# Reshaping a nanobody against an FeS assembly SUF system protein

The target was an FeS assembly SUF system protein from Limosilactobacillus pontis, possibly a single domain of it. All structures and binding effects described here were predicted by computation, and none was measured.

Target sequence: MNEVRQDGQIVDQIIKALQGVVDPELGIDLVNLGLIYGIDMTIDGTVTVTMTLTTMGCPITDVLRQMIETAIRKVNGVCRVRVDVVWEPAWTPARMSRLAKITLGYHG

Starting nanobody: QVQLQESGGGLVQAGGSLRLSCAASGNIFSNIGMGWYRQAPGKEREFVAAIYGGGRTYYADSVKGRFTISRDNAKNTVYLQMNSLKPEDTAVYYCASDILGYWGQGTQVTVSS

Folding the sequences together gives this model.
């Protein structure tokens, strides 16, 4: 789970909005899957989401970017959204929430 | 500040049905991954069911086919419909969002034989 950095209420609302952005095969959101590495907001209302994917070159990357931007723009106080996809640190199943690990049957 | 409150528990005979509700005090749960858990006396809390923001649901093997999790976004409420109840379903049932750290206080379900 990503740490709150600026104005904790807005970042919490961004995290809640991101739970509406789901992996289309699993139906589990990017937050529970542990794909969101960071959320940063500047004073001018620019939000940067740092995230990863499980496979480099994922064909749905642009769709996910658009879904993330749409979801976050609905949060009051957000003016502009950037999505930075990173590959380090590499994603592992340990990054998933406890609920998602149980749901998908990963051992503990 | 958001609070989760379970309701709908009670005493029911084996084979009966109950519908649990998990209501949030706030407009924050329409997209949130939510889980139902249960804990019987002297046992560890166990997973029962999950619903995610896209509507996808998952169930523990012990309840598949008998329990249904659902969400009413307009009411900011998650439900657990429990059919064909067994004495083994006796427990305190909790709803929670692990990501946001919100847990309800629990509602008692007692199934008599």
């Amino acid at each position: 789970m990503n740490e709150v950095r600026q104005d904790g209420q807005i970042v919490d609302q961004i995290i809640k909005a991101l739970q509406g952005v789901v992996d289309p095969e699993l139906g589990i959101d990017l937050v529970n899957l542990g794909l969101i590495y960071g959320i940063d907001m500047t004073i001018d209302g620019t939000v940067t989401v740092t995230m990863t994917l499980t496979t480099m070159g994922c064909p749905i990357t642009d769709v996910l970017r658009q879904m993330i931007e749409t979801a976050i723009r609905k949060v009051n106080g957000v003016c502009r959204v950037r999505v930075d996809v990173v590959w380090e640190p590499a994603w592992t199943p340990a990054r998933m929430s406890r609920l998602a690990k149980i749901t998908l049957g990963y051992h503990g | 500040q958001v609070q989760l409150q379970e309701s709908g528990g009670g005493l029911v005979q084996a084979g009966g049905s109950l519908r649990l509700s998990c209501a949030a005090s706030g407009n924050i749960f329409s997209n949130i991954g939510m889980g139902w858990y249960r804990q019987a006396p002297g046992k560890e809390r166990e997973f029962v069911a999950a619903i995610y923001g896209g509507g996808r649901t998952y169930y523990a093997d012990s309840v598949k086919g008998r329990f249904t999790i659902s969400r009413d976004n307009a009411k900011n409420t998650v439900y657990l419909q429990m059919n064909s109840l067994k004495p083994e379903d006796t427990a305190v049932y909790y709803c929670a969002s692990d990501i946001l750290g919100y847990w309800g206080q629990g509602t008692q379900v007692t199934v008599s034989s």

Residues are numbered sequentially along each chain, without an antibody numbering scheme.

The nanobody's CDR1 lay along the target helix bearing Lys16, Gln19 and Gly20. CDR2 spanned the target's Leu26 loop and a second helix bearing Leu99 and Thr103, which framework Phe47 also touched. CDR3 reached target Lys16, Val31, Asn32, Ser97 and Leu99. Each step was compared with the template, meaning the best design so far.

## Step 1. Ile28 to Thr

Binder Ile28, in CDR1, rested against target Lys16. Swapping it for Thr gave a predicted gain in affinity. Thr kept the contact and added a hydrogen bond to Lys16, so a small polar side chain probably suited this charged neighbor better. The variant became the template.

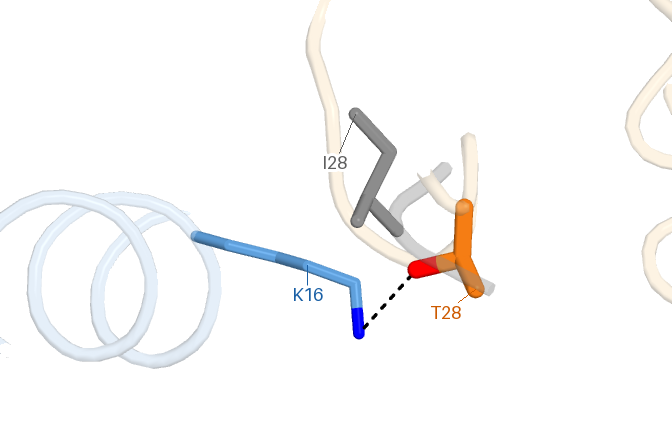
Ile28 to Thr beside target Lys16, with the old side chain gray, the new one orange and target residues blue. Each close-up shows one of several predicted models, with close polar atoms joined by dashes; the text counts only contacts that most of the models share.

## Step 2. Ile32 to Val

Binder Ile32, also in CDR1, leaned on target Lys16. Against the template, Val likely tied on binding. One carbon shorter, it only grazed target Lys16 and Gln19, at no apparent cost. The template stayed.

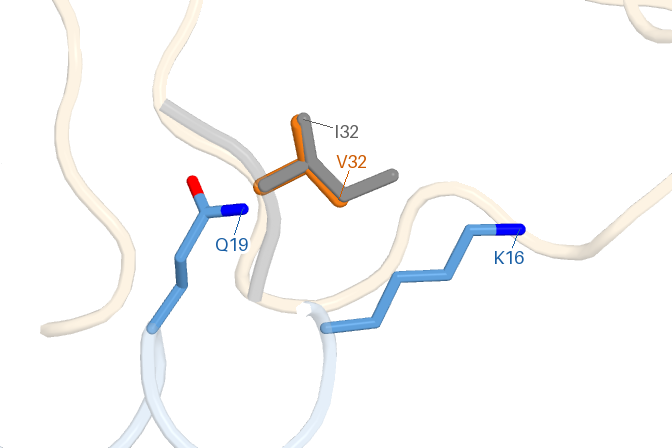
Ile32 to Val near target Lys16 and Gln19.

## Step 3. Tyr58 to Asn

In CDR2, Tyr58 hydrogen-bonded to the backbone of target Leu26 and lay against target Ile28 and Thr103. Carrying Asn instead, the binder was predicted to bind far worse. Of those contacts Asn kept only Thr103, probably being too short to span loop and helix. The pose shifted, making some new contacts but breaking hydrogen bonds to target Gln19 and Glu25. The swap was dropped.

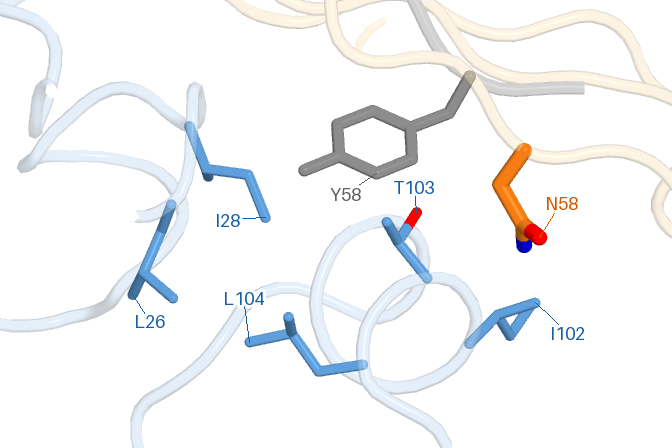
Tyr58 to Asn among target Leu26, Ile28 and Thr103.

## Step 4. Met34 to Trp

Met34, in CDR1, only brushed target Leu99. The model indicated severely impaired binding with Trp, and could not place the binder reliably. This position usually points into the nanobody core, where a bulky ring may not have fitted. Met stayed.

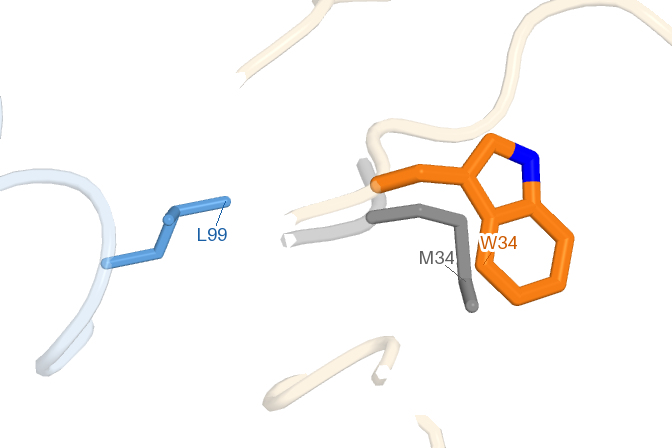
Met34 to Trp near target Leu99.

## Step 5. Ser30 to Ala and Gly33 to Ala

In CDR1, Ser30 grazed target Lys16, and the Gly33 backbone hydrogen-bonded to target Gln19. The double Ala variant was judged better in predicted binding. Ala30 made no consistent target contact, while Ala33 preserved the backbone bond. The contacts did not explain the gain, and neither swap could be credited alone. Both entered the template.

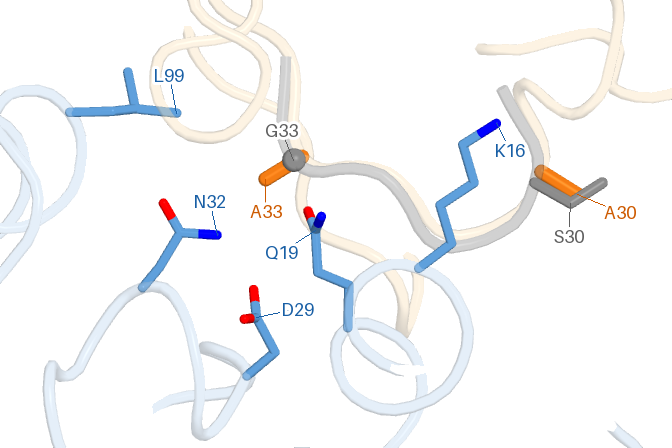
Ser30 to Ala and Gly33 to Ala, with target Lys16, Gln19 and Leu99.

## Step 6. Asn31 to Leu

Binder Asn31, in CDR1, sat against target Gly20. When Leu was introduced, predicted binding declined. Leu touched the same glycine, so the contacts gave no clear reason, though a helix surface with no side chain may offer little to a greasy group. Asn stayed.

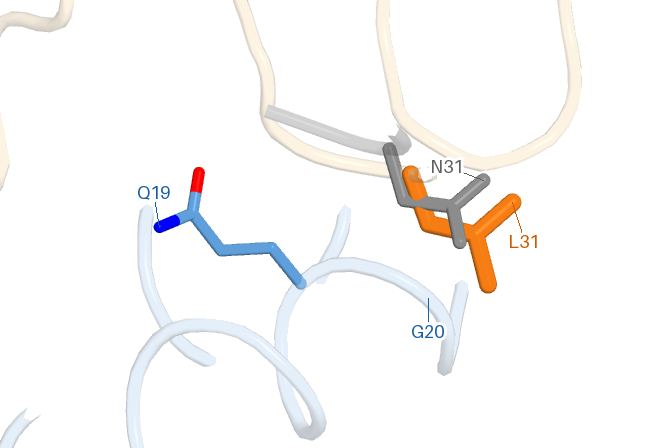
Asn31 to Leu beside target Gln19 and Gly20.

## Step 7. Ile32 to Val

Binder Ile32 still leaned on target Lys16, now with Ala30 and Ala33 nearby. The swap to Val brought a predicted affinity gain. Val held the Lys16 contact, while binder Ile99 lost one with target Gln19, which hardly explained the improvement. Since the same swap had tied in step 2, its value may have depended on the neighboring alanines. Val32 joined the template.

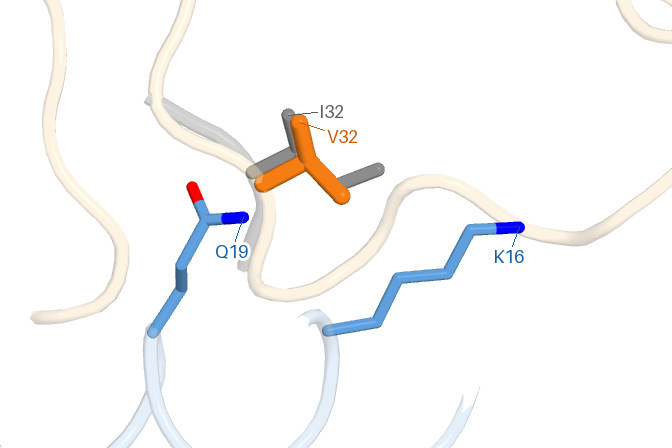
Ile32 to Val alongside target Lys16 and Gln19.

## Step 8. Gly53 to Ser

Gly53, in CDR2, lightly touched target Gln19. Against the template, Ser likely lost heavily on binding, even though it formed a hydrogen bond to the Gln19 backbone. Glycine may have allowed a close approach or a backbone shape worth more than the new bond. Gly stayed.

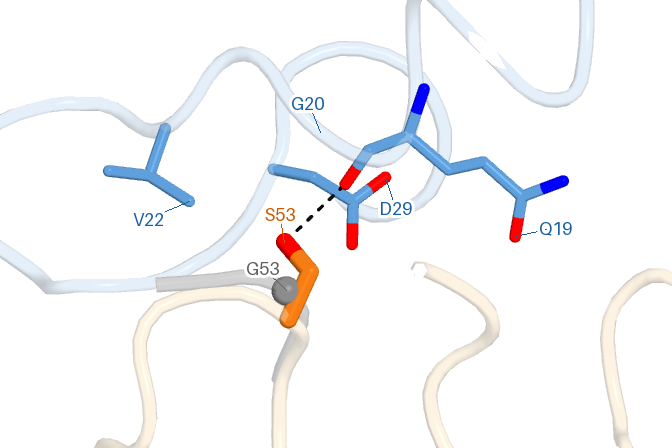
Gly53 to Ser near target Gln19, Gly20 and Asp29.

## Step 9. Tyr58 to Arg

Binder Tyr58 still linked target Leu26, Ile28 and Thr103. With Arg there, the binder was expected to bind worse. Like Asn, Arg retained only Thr103, and binder Arg56 again lost its bond to target Glu25, despite small gains elsewhere. Length alone apparently could not replace a ring tipped with a hydroxyl. The template was unchanged.

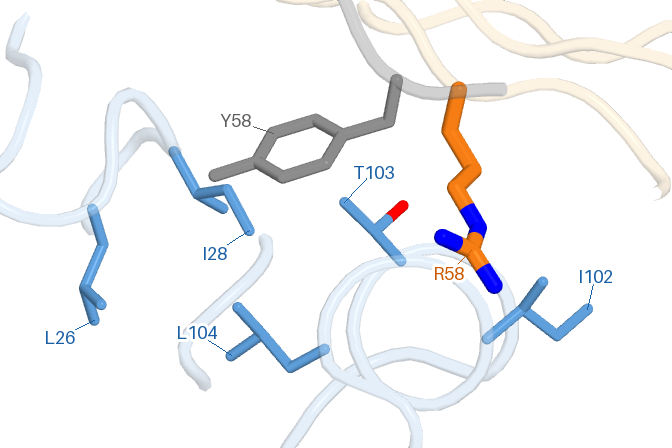
Tyr58 to Arg among target Leu26, Ile28 and Thr103.

## Step 10. Asn31 to Arg and Ile99 to Met

Binder Asn31 touched target Gly20, and binder Ile99, in CDR3, nestled against target Val31, Asn32 and Ser97. For Arg31 and Met99 together, the model returned greatly impaired binding. Arg still touched Gly20. Met reached target Ile15 and kept Val31 but left Asn32 and Ser97, and binder Leu100 lost target Lys16. Disturbed CDR3 packing was a plausible cause, but the swaps were not separated. Neither was kept.

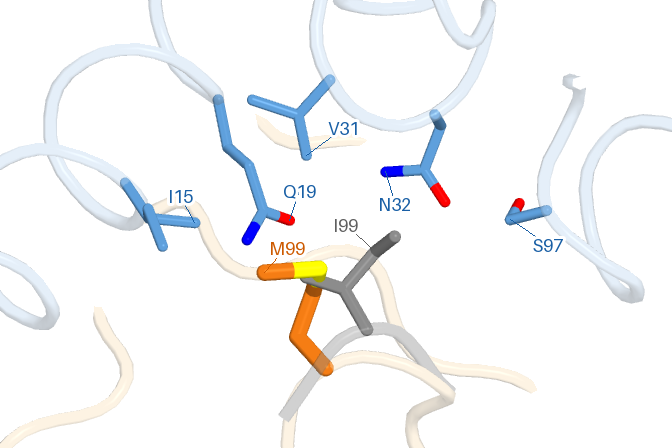
Ile99 to Met among target Ile15, Val31, Asn32 and Ser97.

## Step 11. Tyr52 to Trp

Tyr52, in CDR2, fitted among target Ile28, Asn32, Leu99 and Thr103, hydrogen-bonding to the last. The Trp variant's predicted binding was judged far worse, and no dependable pose emerged. The larger ring, lacking the hydroxyl, probably could not fit the same niche. Tyr stayed.

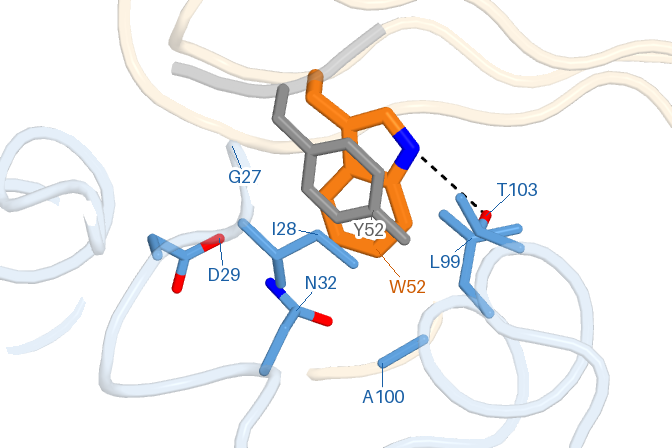
Tyr52 to Trp among target Ile28, Asn32, Leu99 and Thr103.

## Step 12. Arg56 to Pro

Arg56, in CDR2, hydrogen-bonded to the backbone of target Glu25 and Leu26 and lay over target Gly27. With Pro introduced, modelled binding fell sharply. Only the Gly27 contact survived. Proline cannot donate hydrogen bonds and may also have strained CDR2. It was discarded.

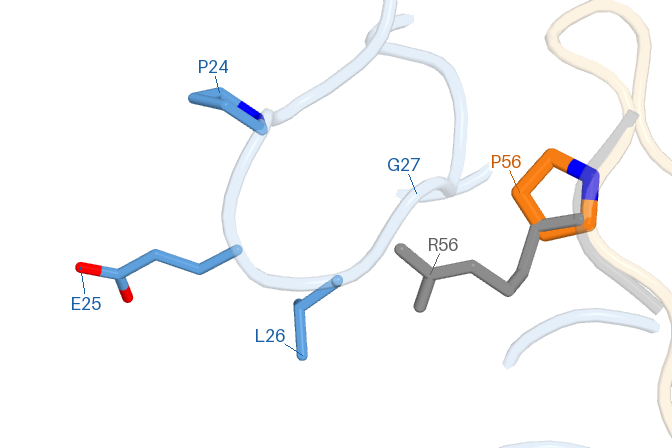
Arg56 to Pro beside target Glu25, Leu26 and Gly27.

## Step 13. Asp98 to Gly

Binder Asp98, in CDR3, hydrogen-bonded to the backbone of target Arg98 and Leu99. Swapping it for Gly gave a large predicted loss of affinity and left the binder's placement uncertain. Those target residues begin a helix, where free backbone NH groups welcome a carboxylate, so the swap probably removed a helix cap. Asp stayed.

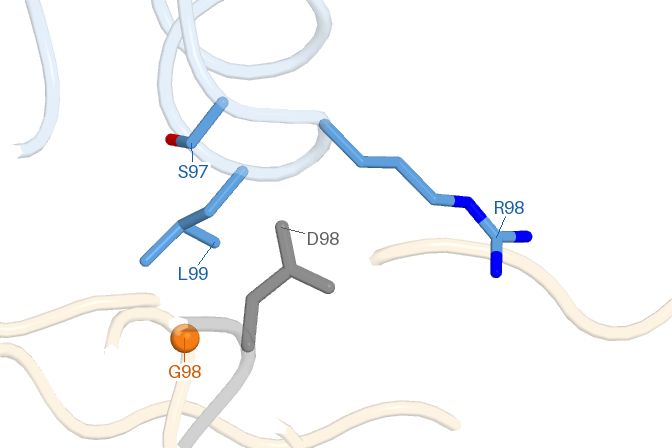
Asp98 to Gly, laid onto the earlier design's pose, near target Ser97, Arg98 and Leu99.

## Step 14. Arg56 to Gln

Binder Arg56 still gripped the backbone of target Glu25 and Leu26. Against the template, Gln likely lost on binding, though less than Pro had. It too kept only target Gly27. Gln can donate hydrogen bonds, so arginine's reach and charge probably mattered at this loop. Arg was retained.

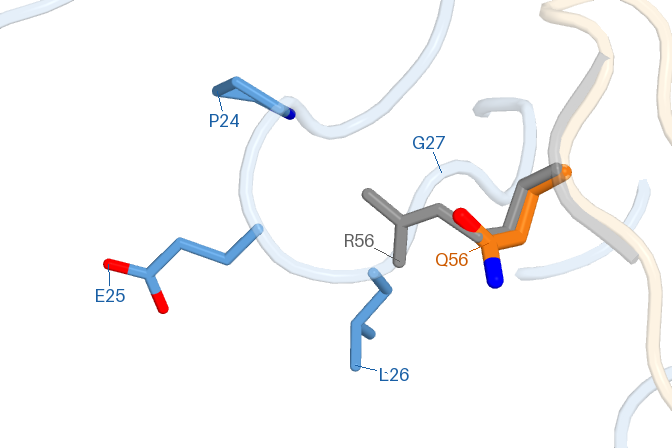
Arg56 to Gln beside target Glu25, Leu26 and Gly27.

## Step 15. Asn31 to Ile and Asp98 to Thr

Binder Asn31 met target Gly20, while binder Asp98 held the backbone of target Arg98 and Leu99. Carrying Ile31 and Thr98, the binder was computed to bind far worse, with no trustworthy pose. Losing the carboxylate could have sufficed, as step 13 suggested, but Ile31 may have contributed. Both swaps were dropped.

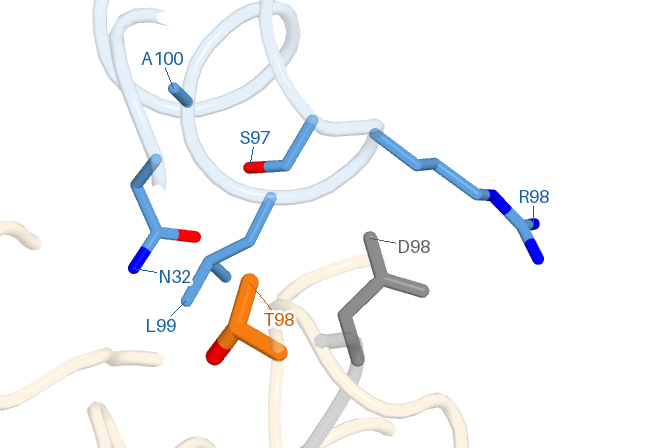
Asp98 to Thr, laid onto the earlier design's pose, near target Ser97, Arg98 and Leu99.

## Step 16. Ala33 to His and Gly53 to Gln

The backbone of binder Ala33 bonded to target Gln19, which binder Gly53 also grazed. Model output for His33 with Gln53 showed much poorer binding and no settled placement. Added bulk probably crowded this close approach, though either swap might have been responsible. The template stood.

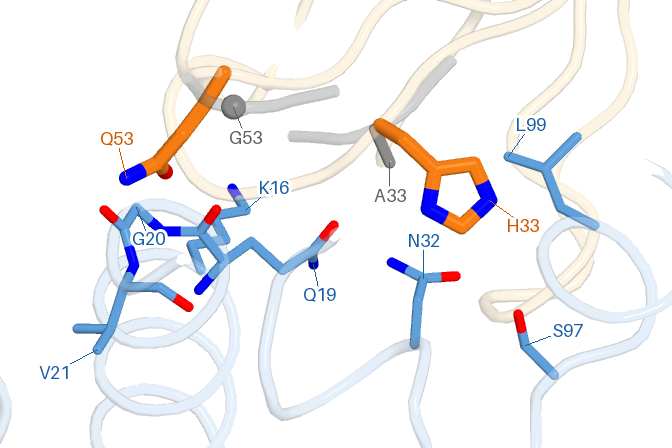
Ala33 to His and Gly53 to Gln, laid onto the earlier design's pose, near target Gln19, Gly20 and Asn32.

## The resulting design

The best design came from step 7 and carried Ile28 to Thr, Ser30 to Ala, Ile32 to Val and Gly33 to Ala, all in CDR1. It was predicted to bind far better than the start, with a confidently modelled interface.

Final nanobody: QVQLQESGGGLVQAGGSLRLSCAASGNTFANVAMGWYRQAPGKEREFVAAIYGGGRTYYADSVKGRFTISRDNAKNTVYLQMNSLKPEDTAVYYCASDILGYWGQGTQVTVSS

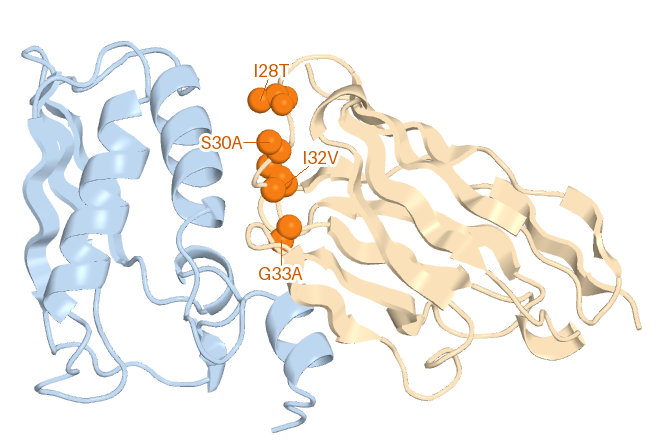
The final complex, with the target pale blue, the binder pale orange and side chains that differ from the start as orange spheres.

## What this target wants

The predictions favored tyrosines at binder positions 52 and 58, bridging the target's Ile28 loop and Thr103 helix. They also favored a long, positive donor, Arg56, against the backbone of target Glu25 and Leu26, and a carboxylate, Asp98, at the start of the target's Leu99 helix. Binder Ile99 supplied nonpolar packing against target Val31, although it was never changed alone. Binder Phe47, Ala50 and Leu100 added nonpolar contacts but went untested.

Along the target's Lys16 helix, the predictions favored modest side chains on the binder: Thr28, Asn31, Val32 and the Ala30 and Ala33 pair, with Gly53 nearby. They argued against Trp at binder positions 34 or 52, Leu at 31, even a small side chain like Ser at 53, and swaps that gave up hydrogen bonds to the target's backbone.